How does a small protein grip a surface that is part exposed backbone, part greasy patch and part charge? This site on a UspA domain-containing protein from Alphaproteobacteria offers all three: a strand edge with hydrogen bonds to satisfy, hydrophobic side chains beside it, and a helix bearing both acidic and basic residues. Every structure and binding outcome here is computed, not measured.

The target: MAPPETKLILCPINLRHAELDYSEYEEAVAMAKRRGARLILMTVSPEFERNLNIRDVDGYWKEEMAKFLKSHPAEGVELETVVRKGSTHREIVRLAKERKVDVIVMKSANPKVQDYLLGTTASHVVAYAPCSVYVVRSYPHT

The starting 71-residue minibinder: LDFVFILAPSPEELEELVEFAEARFREEGRPPPRPRLTGEEAARPAGLAPRLIRASPGRVPALTPVDPDDQ

This is the structural model for those sequences.
Amino acid sequence: MAPPETKLILCPINLRHAELDYSEYEEAVAMAKRRGARLILMTVSPEFERNLNIRDVDGYWKEEMAKFLKSHPAEGVELETVVRKGSTHREIVRLAKERKVDVIVMKSANPKVQDYLLGTTASHVVAYAPCSVYVVRSYPHT
Amino acid sequence: LDFVFILAPSPEELEELVEFAEARFREEGRPPPRPRLTGEEAARPAGLAPRLIRASPGRVPALTPVDPDDQ
């Protein structure tokens, strides 16, 4: 008897801007609910953390992730959080390969890059991802 | 949502993601998305610009890099 097929969704999120626009998280949660999938919520810490004056950068971003989830719970979704450090697009693709992710749900370019549809990070992820990529963009509101 | 761009490795997964996206637009009180070819998309095919508004049926759409001359 084969087990039911379970899909795994990866959602990279920029916690520095998440309270302004978390549309990718909303899409990932909705997709996880519809498919009965597990969700990995991922953030990639930039290499230049000097201005944070923090001894434990990984712990800091884990706490920031927990704060976000407390404000935006994913009820009914099996969720895991991951913090990585380095190049955003490379770490996204690497984790997708490591965990055999089925769909990457991510945000498109910053609204200020109106002449380009995907932005640098999304373009690289789409080019190299081992799986489906679902890129979203929401209305620009202030 | 302004748009969704979808890339999938098979027509079956592409259809599933397209259907999901259409449902999401409906839930936000927006008209169900049809393939939306804007004036921007019409101007872009000559330059191989990315298409924003739908996945191609039965095929993974070709992706034009955001800025191929920079990268």

The binder's first strand pairs with the target's strand from Val133 to Arg137, while its first helix lies across target Tyr134 and the helix spanning Glu27 to Arg35. Mutations are always in the binder, and each variant is compared with the template, the best design so far.

Suppose Phe20Ala, Arg51Pro and Val66Ala are introduced together. What happens to binding?

Prediction: It probably weakens sharply. No reliable pose emerges. In the template, Phe20 rests against target Ala30, Met31, Arg34 and Tyr134, whereas Arg51 and Val66 hardly engage. Losing the ring is a plausible cause, but proline could also disrupt the binder's third helix.

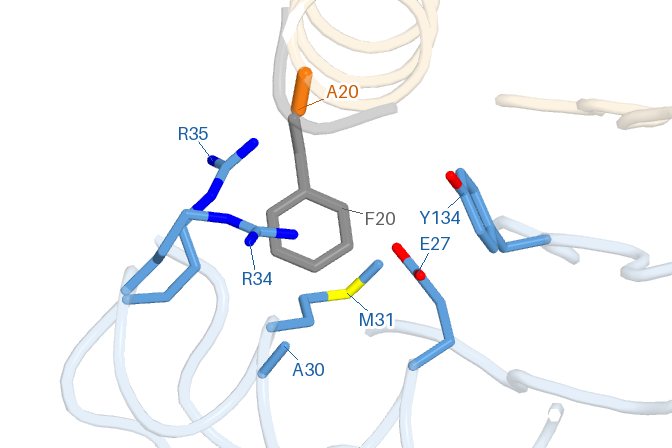
Phe20Ala near target Ala30, Met31, Arg34 and Tyr134, with the old side chain gray, the new one orange and target residues blue. These views use one predicted model apiece and draw its polar contacts as dashes; the text counts only contacts that most of the models share.

Is it true that Phe3Tyr leaves binding unaffected?

Prediction: Yes, essentially. The residue keeps its packing and backbone bond with target Arg137, trades Ser108 for Leu117, and adds hydrogen bonds to Arg137 and the Leu117 backbone. These may merely repay the cost of taking a hydroxyl out of water.

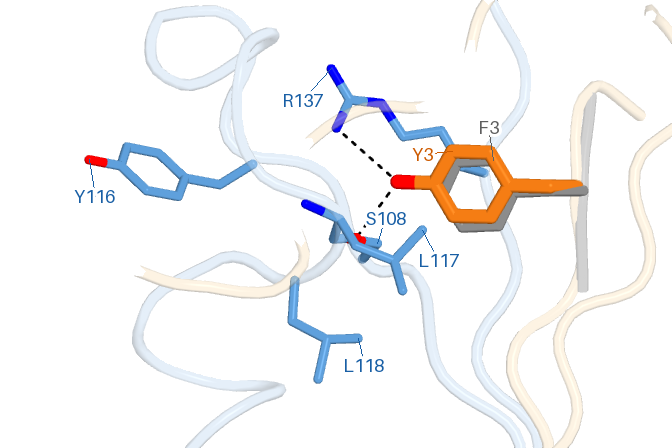
Phe3Tyr beside target Ser108, Leu117 and Arg137.

Is Pro50Ile with Val66Phe likely to strengthen binding?

Prediction: No, it is probably neutral. Position 50 stays off the interface. Val66 only grazes target Ser123, while Phe66 lies against Gly119 and Thr120 and makes a backbone hydrogen bond to the latter. Binder Glu27 also gains a salt bridge with target Arg34, yet the extra contacts bring no clear benefit.

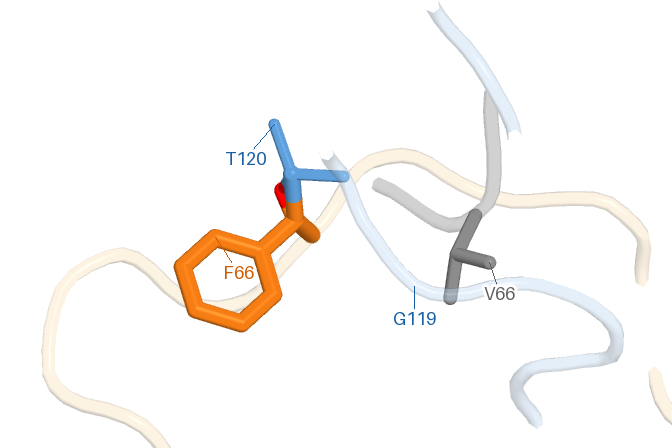
Val66Phe near target Gly119 and Thr120, with the old binder laid onto the new pose.

Should Asp2Asn be a priority when choosing binders to make?

Prediction: Not particularly, as binding is about the same. Asparagine keeps the backbone bond to target Arg137 and the packing on Ser138 and Tyr139, and adds a bond to the Tyr139 backbone. Packing on Arg137 goes, as does binder Leu52's contact with target Leu117. The negative charge appears dispensable.

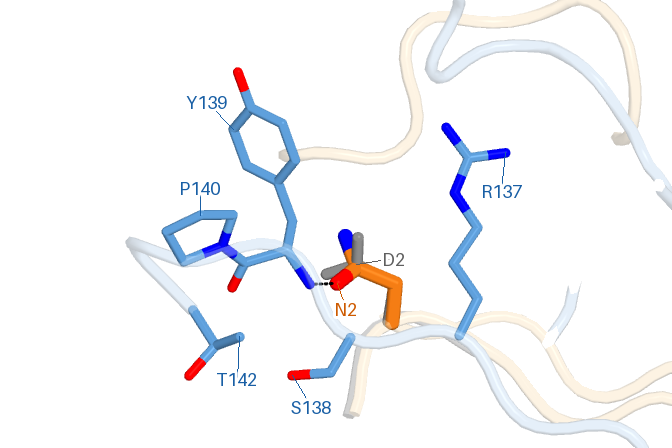
Asp2Asn alongside target Arg137, Ser138 and Tyr139.

True or false: combining Phe3Met, Glu13Arg and Leu17Phe changes binding very little.

Prediction: False, binding deteriorates. The model cannot place this variant with confidence. It removes a ring from beside target Arg137, reverses the charge of a residue bonded to Ser132, and enlarges one that sits on Met31. Any of these could be responsible.

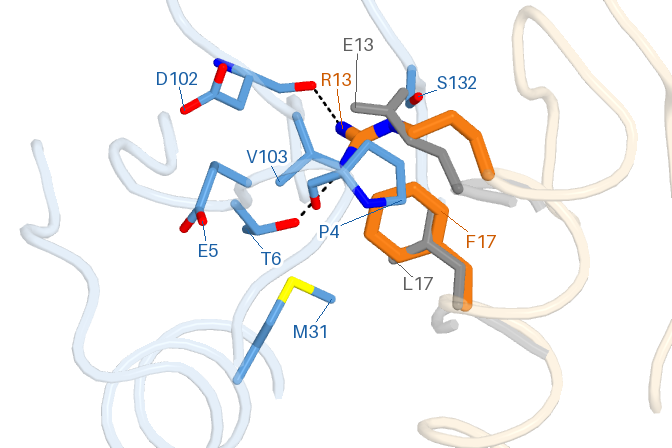
Leu17Phe and Glu13Arg near target Met31, Val103 and Ser132.

Do Asp2Asn, Leu7Trp and Leu52Met give the target a stronger partner?

Prediction: No, an equivalent one. Like leucine, Trp7 touches target Val126 and bonds to Val133 through its backbone. The pose shifts: Asn2 only brushes target Arg137 and Ser138, Met52 leaves Leu117, and binder Leu1 leaves target Glu27. Bulk at position 7 seems tolerated in this combination.

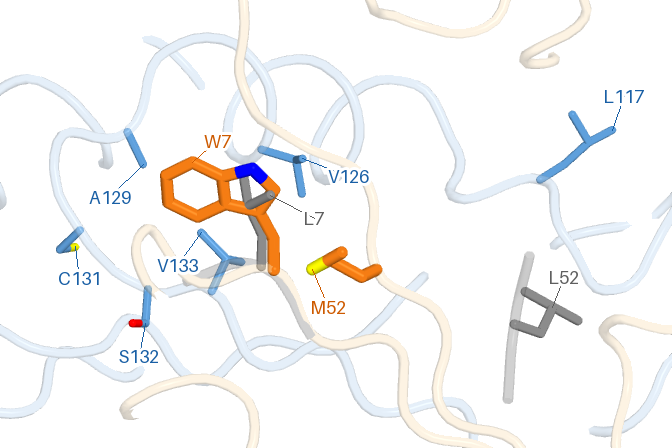
Leu7Trp and Leu52Met with target Leu117, Val126 and Val133.

What happens if Ala21Leu and Arg24Gln go in together?

Prediction: Binding probably weakens. The pose becomes uncertain. Ala21 sits against target Tyr134, where leucine may not fit, and glutamine cannot reproduce Arg24's salt bridge with target Glu27. The two effects cannot be separated here.

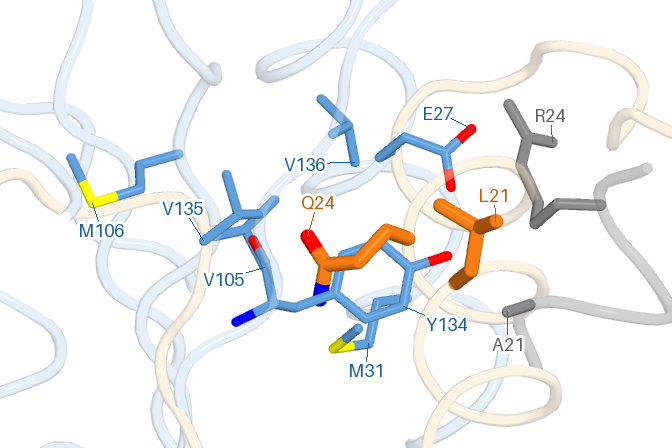
Arg24Gln and Ala21Leu near target Glu27, Met31 and Tyr134, with the variant laid onto the earlier design's pose.

Is binding unaffected by Asp2Tyr plus Phe20Lys?

Prediction: No, it drops. Again there is no dependable pose. Lysine brings a positive charge to the hydrophobic patch beside target Arg34, a likely liability, though a bulky tyrosine near target Ser138 and Tyr139 could contribute.

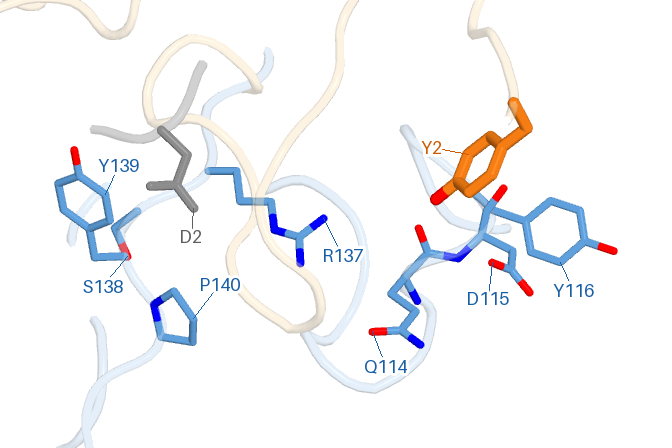
Asp2Tyr near target Arg137, Ser138 and Tyr139, with the variant laid onto the earlier design's pose.

Is Leu7Ala likely to strengthen binding?

Prediction: Yes, likely. This variant becomes the template. Alanine gives up the contact with target Val126 but keeps the backbone bond to Val133, and binder Glu16 gains packing on target Arg35. Since tryptophan also keeps that bond, the backbone seems to be what counts here. The contacts do not fully explain the gain.

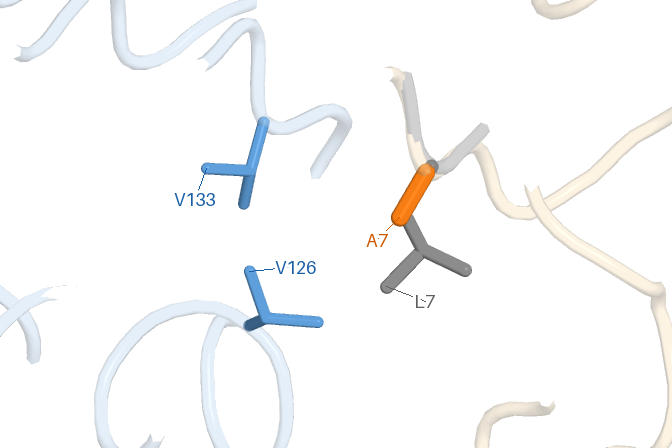
Leu7Ala opposite target Val126 and Val133.

Does Glu16Arg with Glu28Arg deserve priority?

Prediction: No particular reason, as binding barely changes. Position 16 swaps a salt bridge with target Arg35 for a nearby like charge, while position 28, without a steady partner in this template, gains a salt bridge with target Glu27. The loss and gain may cancel.

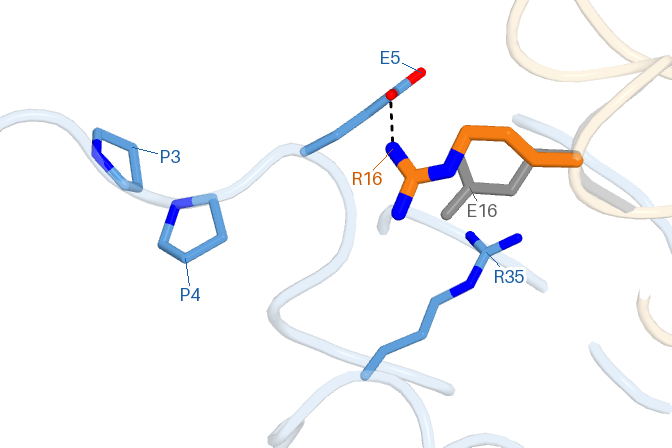
Glu16Arg near target Pro3 and Arg35.

True or false: Leu1Pro with Pro45Arg makes little difference.

Prediction: False, binding improves. Both mutations enter the template. Pro1 keeps leucine's contact with target Val136 and adds Glu27, while position 45 has no steady contact before or after. In the shifted pose, binder Leu48 packs against target Val126 and Arg51 bonds to its backbone, though Phe3 loses target Leu117. The repositioning may help, but neither mutation can be credited alone.

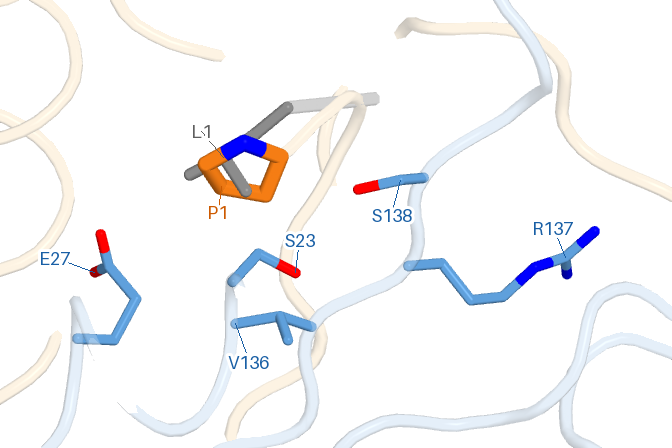
Leu1Pro beside target Glu27 and Val136.

Do Asp2Asn and Pro9Asp make a stronger partner?

Prediction: No, a comparable one. The pose moves, but Asn2 retains the bonds to the backbone of target Arg137 and Tyr139. Position 9 exchanges packing on target Ser132 for a backbone hydrogen bond to it and contact with Cys131, apparently an even trade.

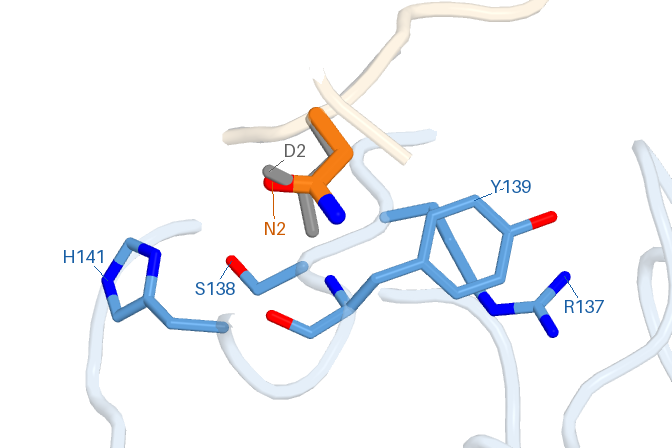
Asp2Asn next to target Arg137, Ser138 and Tyr139.

Suppose Asp2Thr is introduced alone. What follows?

Prediction: Probably little change. Threonine loses aspartate's hydrogen bonds and only skims target Val136 through Tyr139. The pose shifts and binder Arg51 releases target Val126. This end of the binder's strand seems forgiving of small polar residues.

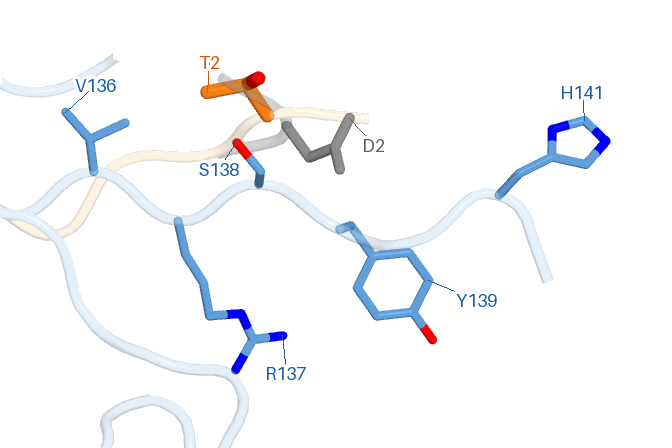
Asp2Thr along target Val136 to Tyr139.

Is it true that Pro1Met, Ala7Glu and Asp70Glu leave binding unaffected?

Prediction: No, it falls steeply. No trustworthy pose remains. Glu7 would put a charge in the paired strand near hydrophobic target Val126, which makes it a suspect. But Pro1, resting on target Glu27 and Val136, is replaced too, as is Asp70, which has no steady contact.

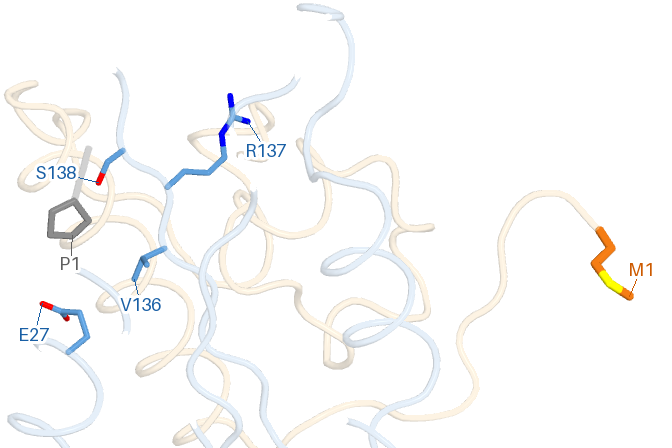
Pro1Met near target Glu27 and Val136, with the variant laid onto the earlier design's pose.

Is Phe20Asn likely to strengthen binding?

Prediction: No, it probably weakens it. Asparagine still touches target Met31 and hydrogen-bonds to Tyr134, but no longer covers Ala30 or Arg34. As the pose shifts, binder Glu13 meets target Pro4 and Arg51 loses target Val126. This single mutation suggests that the patch needs a broad nonpolar surface, consistent with the alanine and lysine variants.

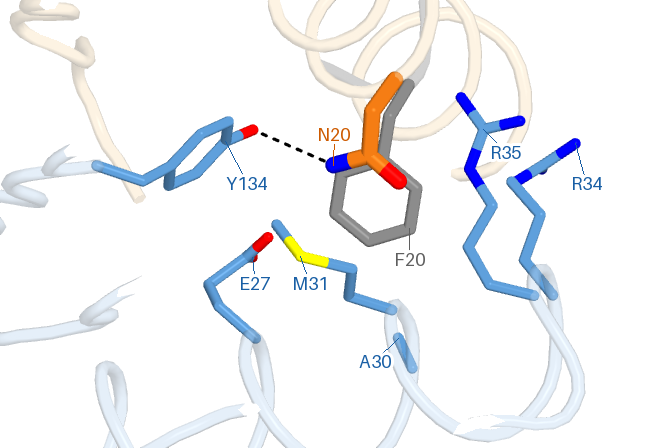
Phe20Asn among target Ala30, Met31, Arg34 and Tyr134.

Should Glu16Arg, Glu28Arg and Pro61Tyr together be prioritized?

Prediction: Yes, binding rises substantially. All three join the template. Arg16 again faces the like charge of target Arg35, while Arg28 turns a repulsion with target Glu27 into a salt bridge. Tyr61 gives up proline's packing on target Leu117 and only grazes Val126. The binder resettles, losing the Arg51 bond but bringing Phe3 onto target Tyr116 and Ala46 against Leu118, with a backbone-to-backbone hydrogen bond.

The arginine pair was neutral earlier, so Tyr61 may act indirectly through this rearrangement. The template has also changed since then, however, so its role is not isolated.

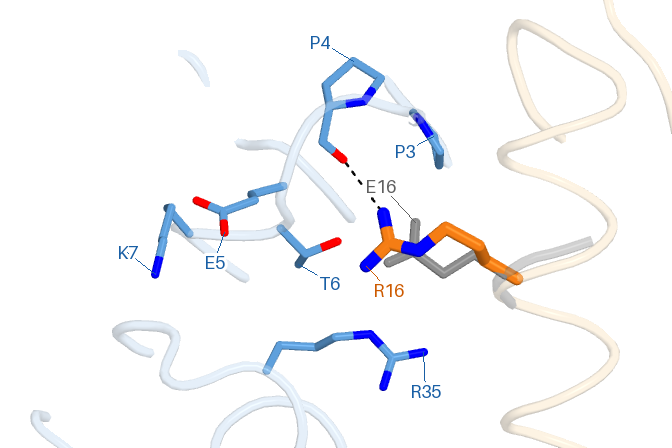
Glu16Arg near target Pro3, Pro4 and Arg35.

True or false: Glu13Lys, Arg16Asn and Leu63His change binding very little.

Prediction: False, binding deteriorates. Asn16 removes the repulsion with target Arg35 and makes a backbone hydrogen bond to it, and binder Leu17 gains target Val103. However, Lys13 loses the bond to target Ser132, and both His63 and Val66 come away from target Tyr116. Those losses plausibly outweigh the gains.

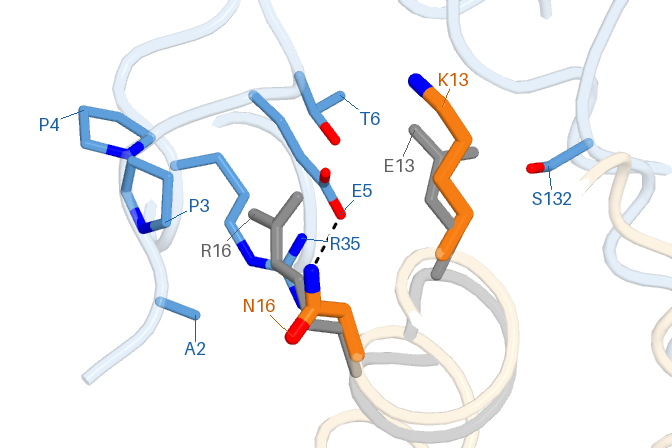
Arg16Asn and Glu13Lys near target Glu5, Arg35 and Ser132.

The best design overall therefore carries Leu1Pro, Leu7Ala, Glu16Arg, Glu28Arg, Pro45Arg and Pro61Tyr. It has a confidently modelled interface and is predicted to bind far better than the start.

Its sequence: PDFVFIAAPSPEELERLVEFAEARFRERGRPPPRPRLTGEEAARRAGLAPRLIRASPGRVYALTPVDPDDQ

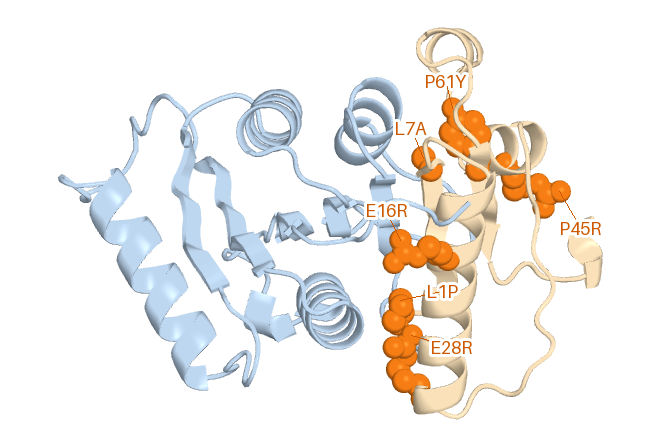
The final complex, with the target pale blue, the binder pale orange and side chains that differ from the start as orange spheres.

What does this target want? The predictions favor a binder strand whose backbone pairs with target Val133, Val135 and Arg137, with nonpolar side chains at binder positions 3 to 6 (tyrosine also serves at 3), alanine at 7 and a small polar residue at 2. On the binder's helix they favor the broad ring of Phe20 over target Ala30, Met31, Arg34 and Tyr134, flanked by Leu17 and a small Ala21. The best model also has Arg24 and Arg28 pairing with target Glu27, Glu13 bonding to Ser132, and Arg45, Ala46, Leu63 and Val66 gathered around the target's Tyr116 to Leu118 loop.

The clearest thing to avoid is a small or polar residue at binder position 20. On weaker evidence from combined mutations, the predictions also disfavor an acid at 7, a positive charge at 13, bulk at 21, loss of the charge at 24 and a polar residue at 63.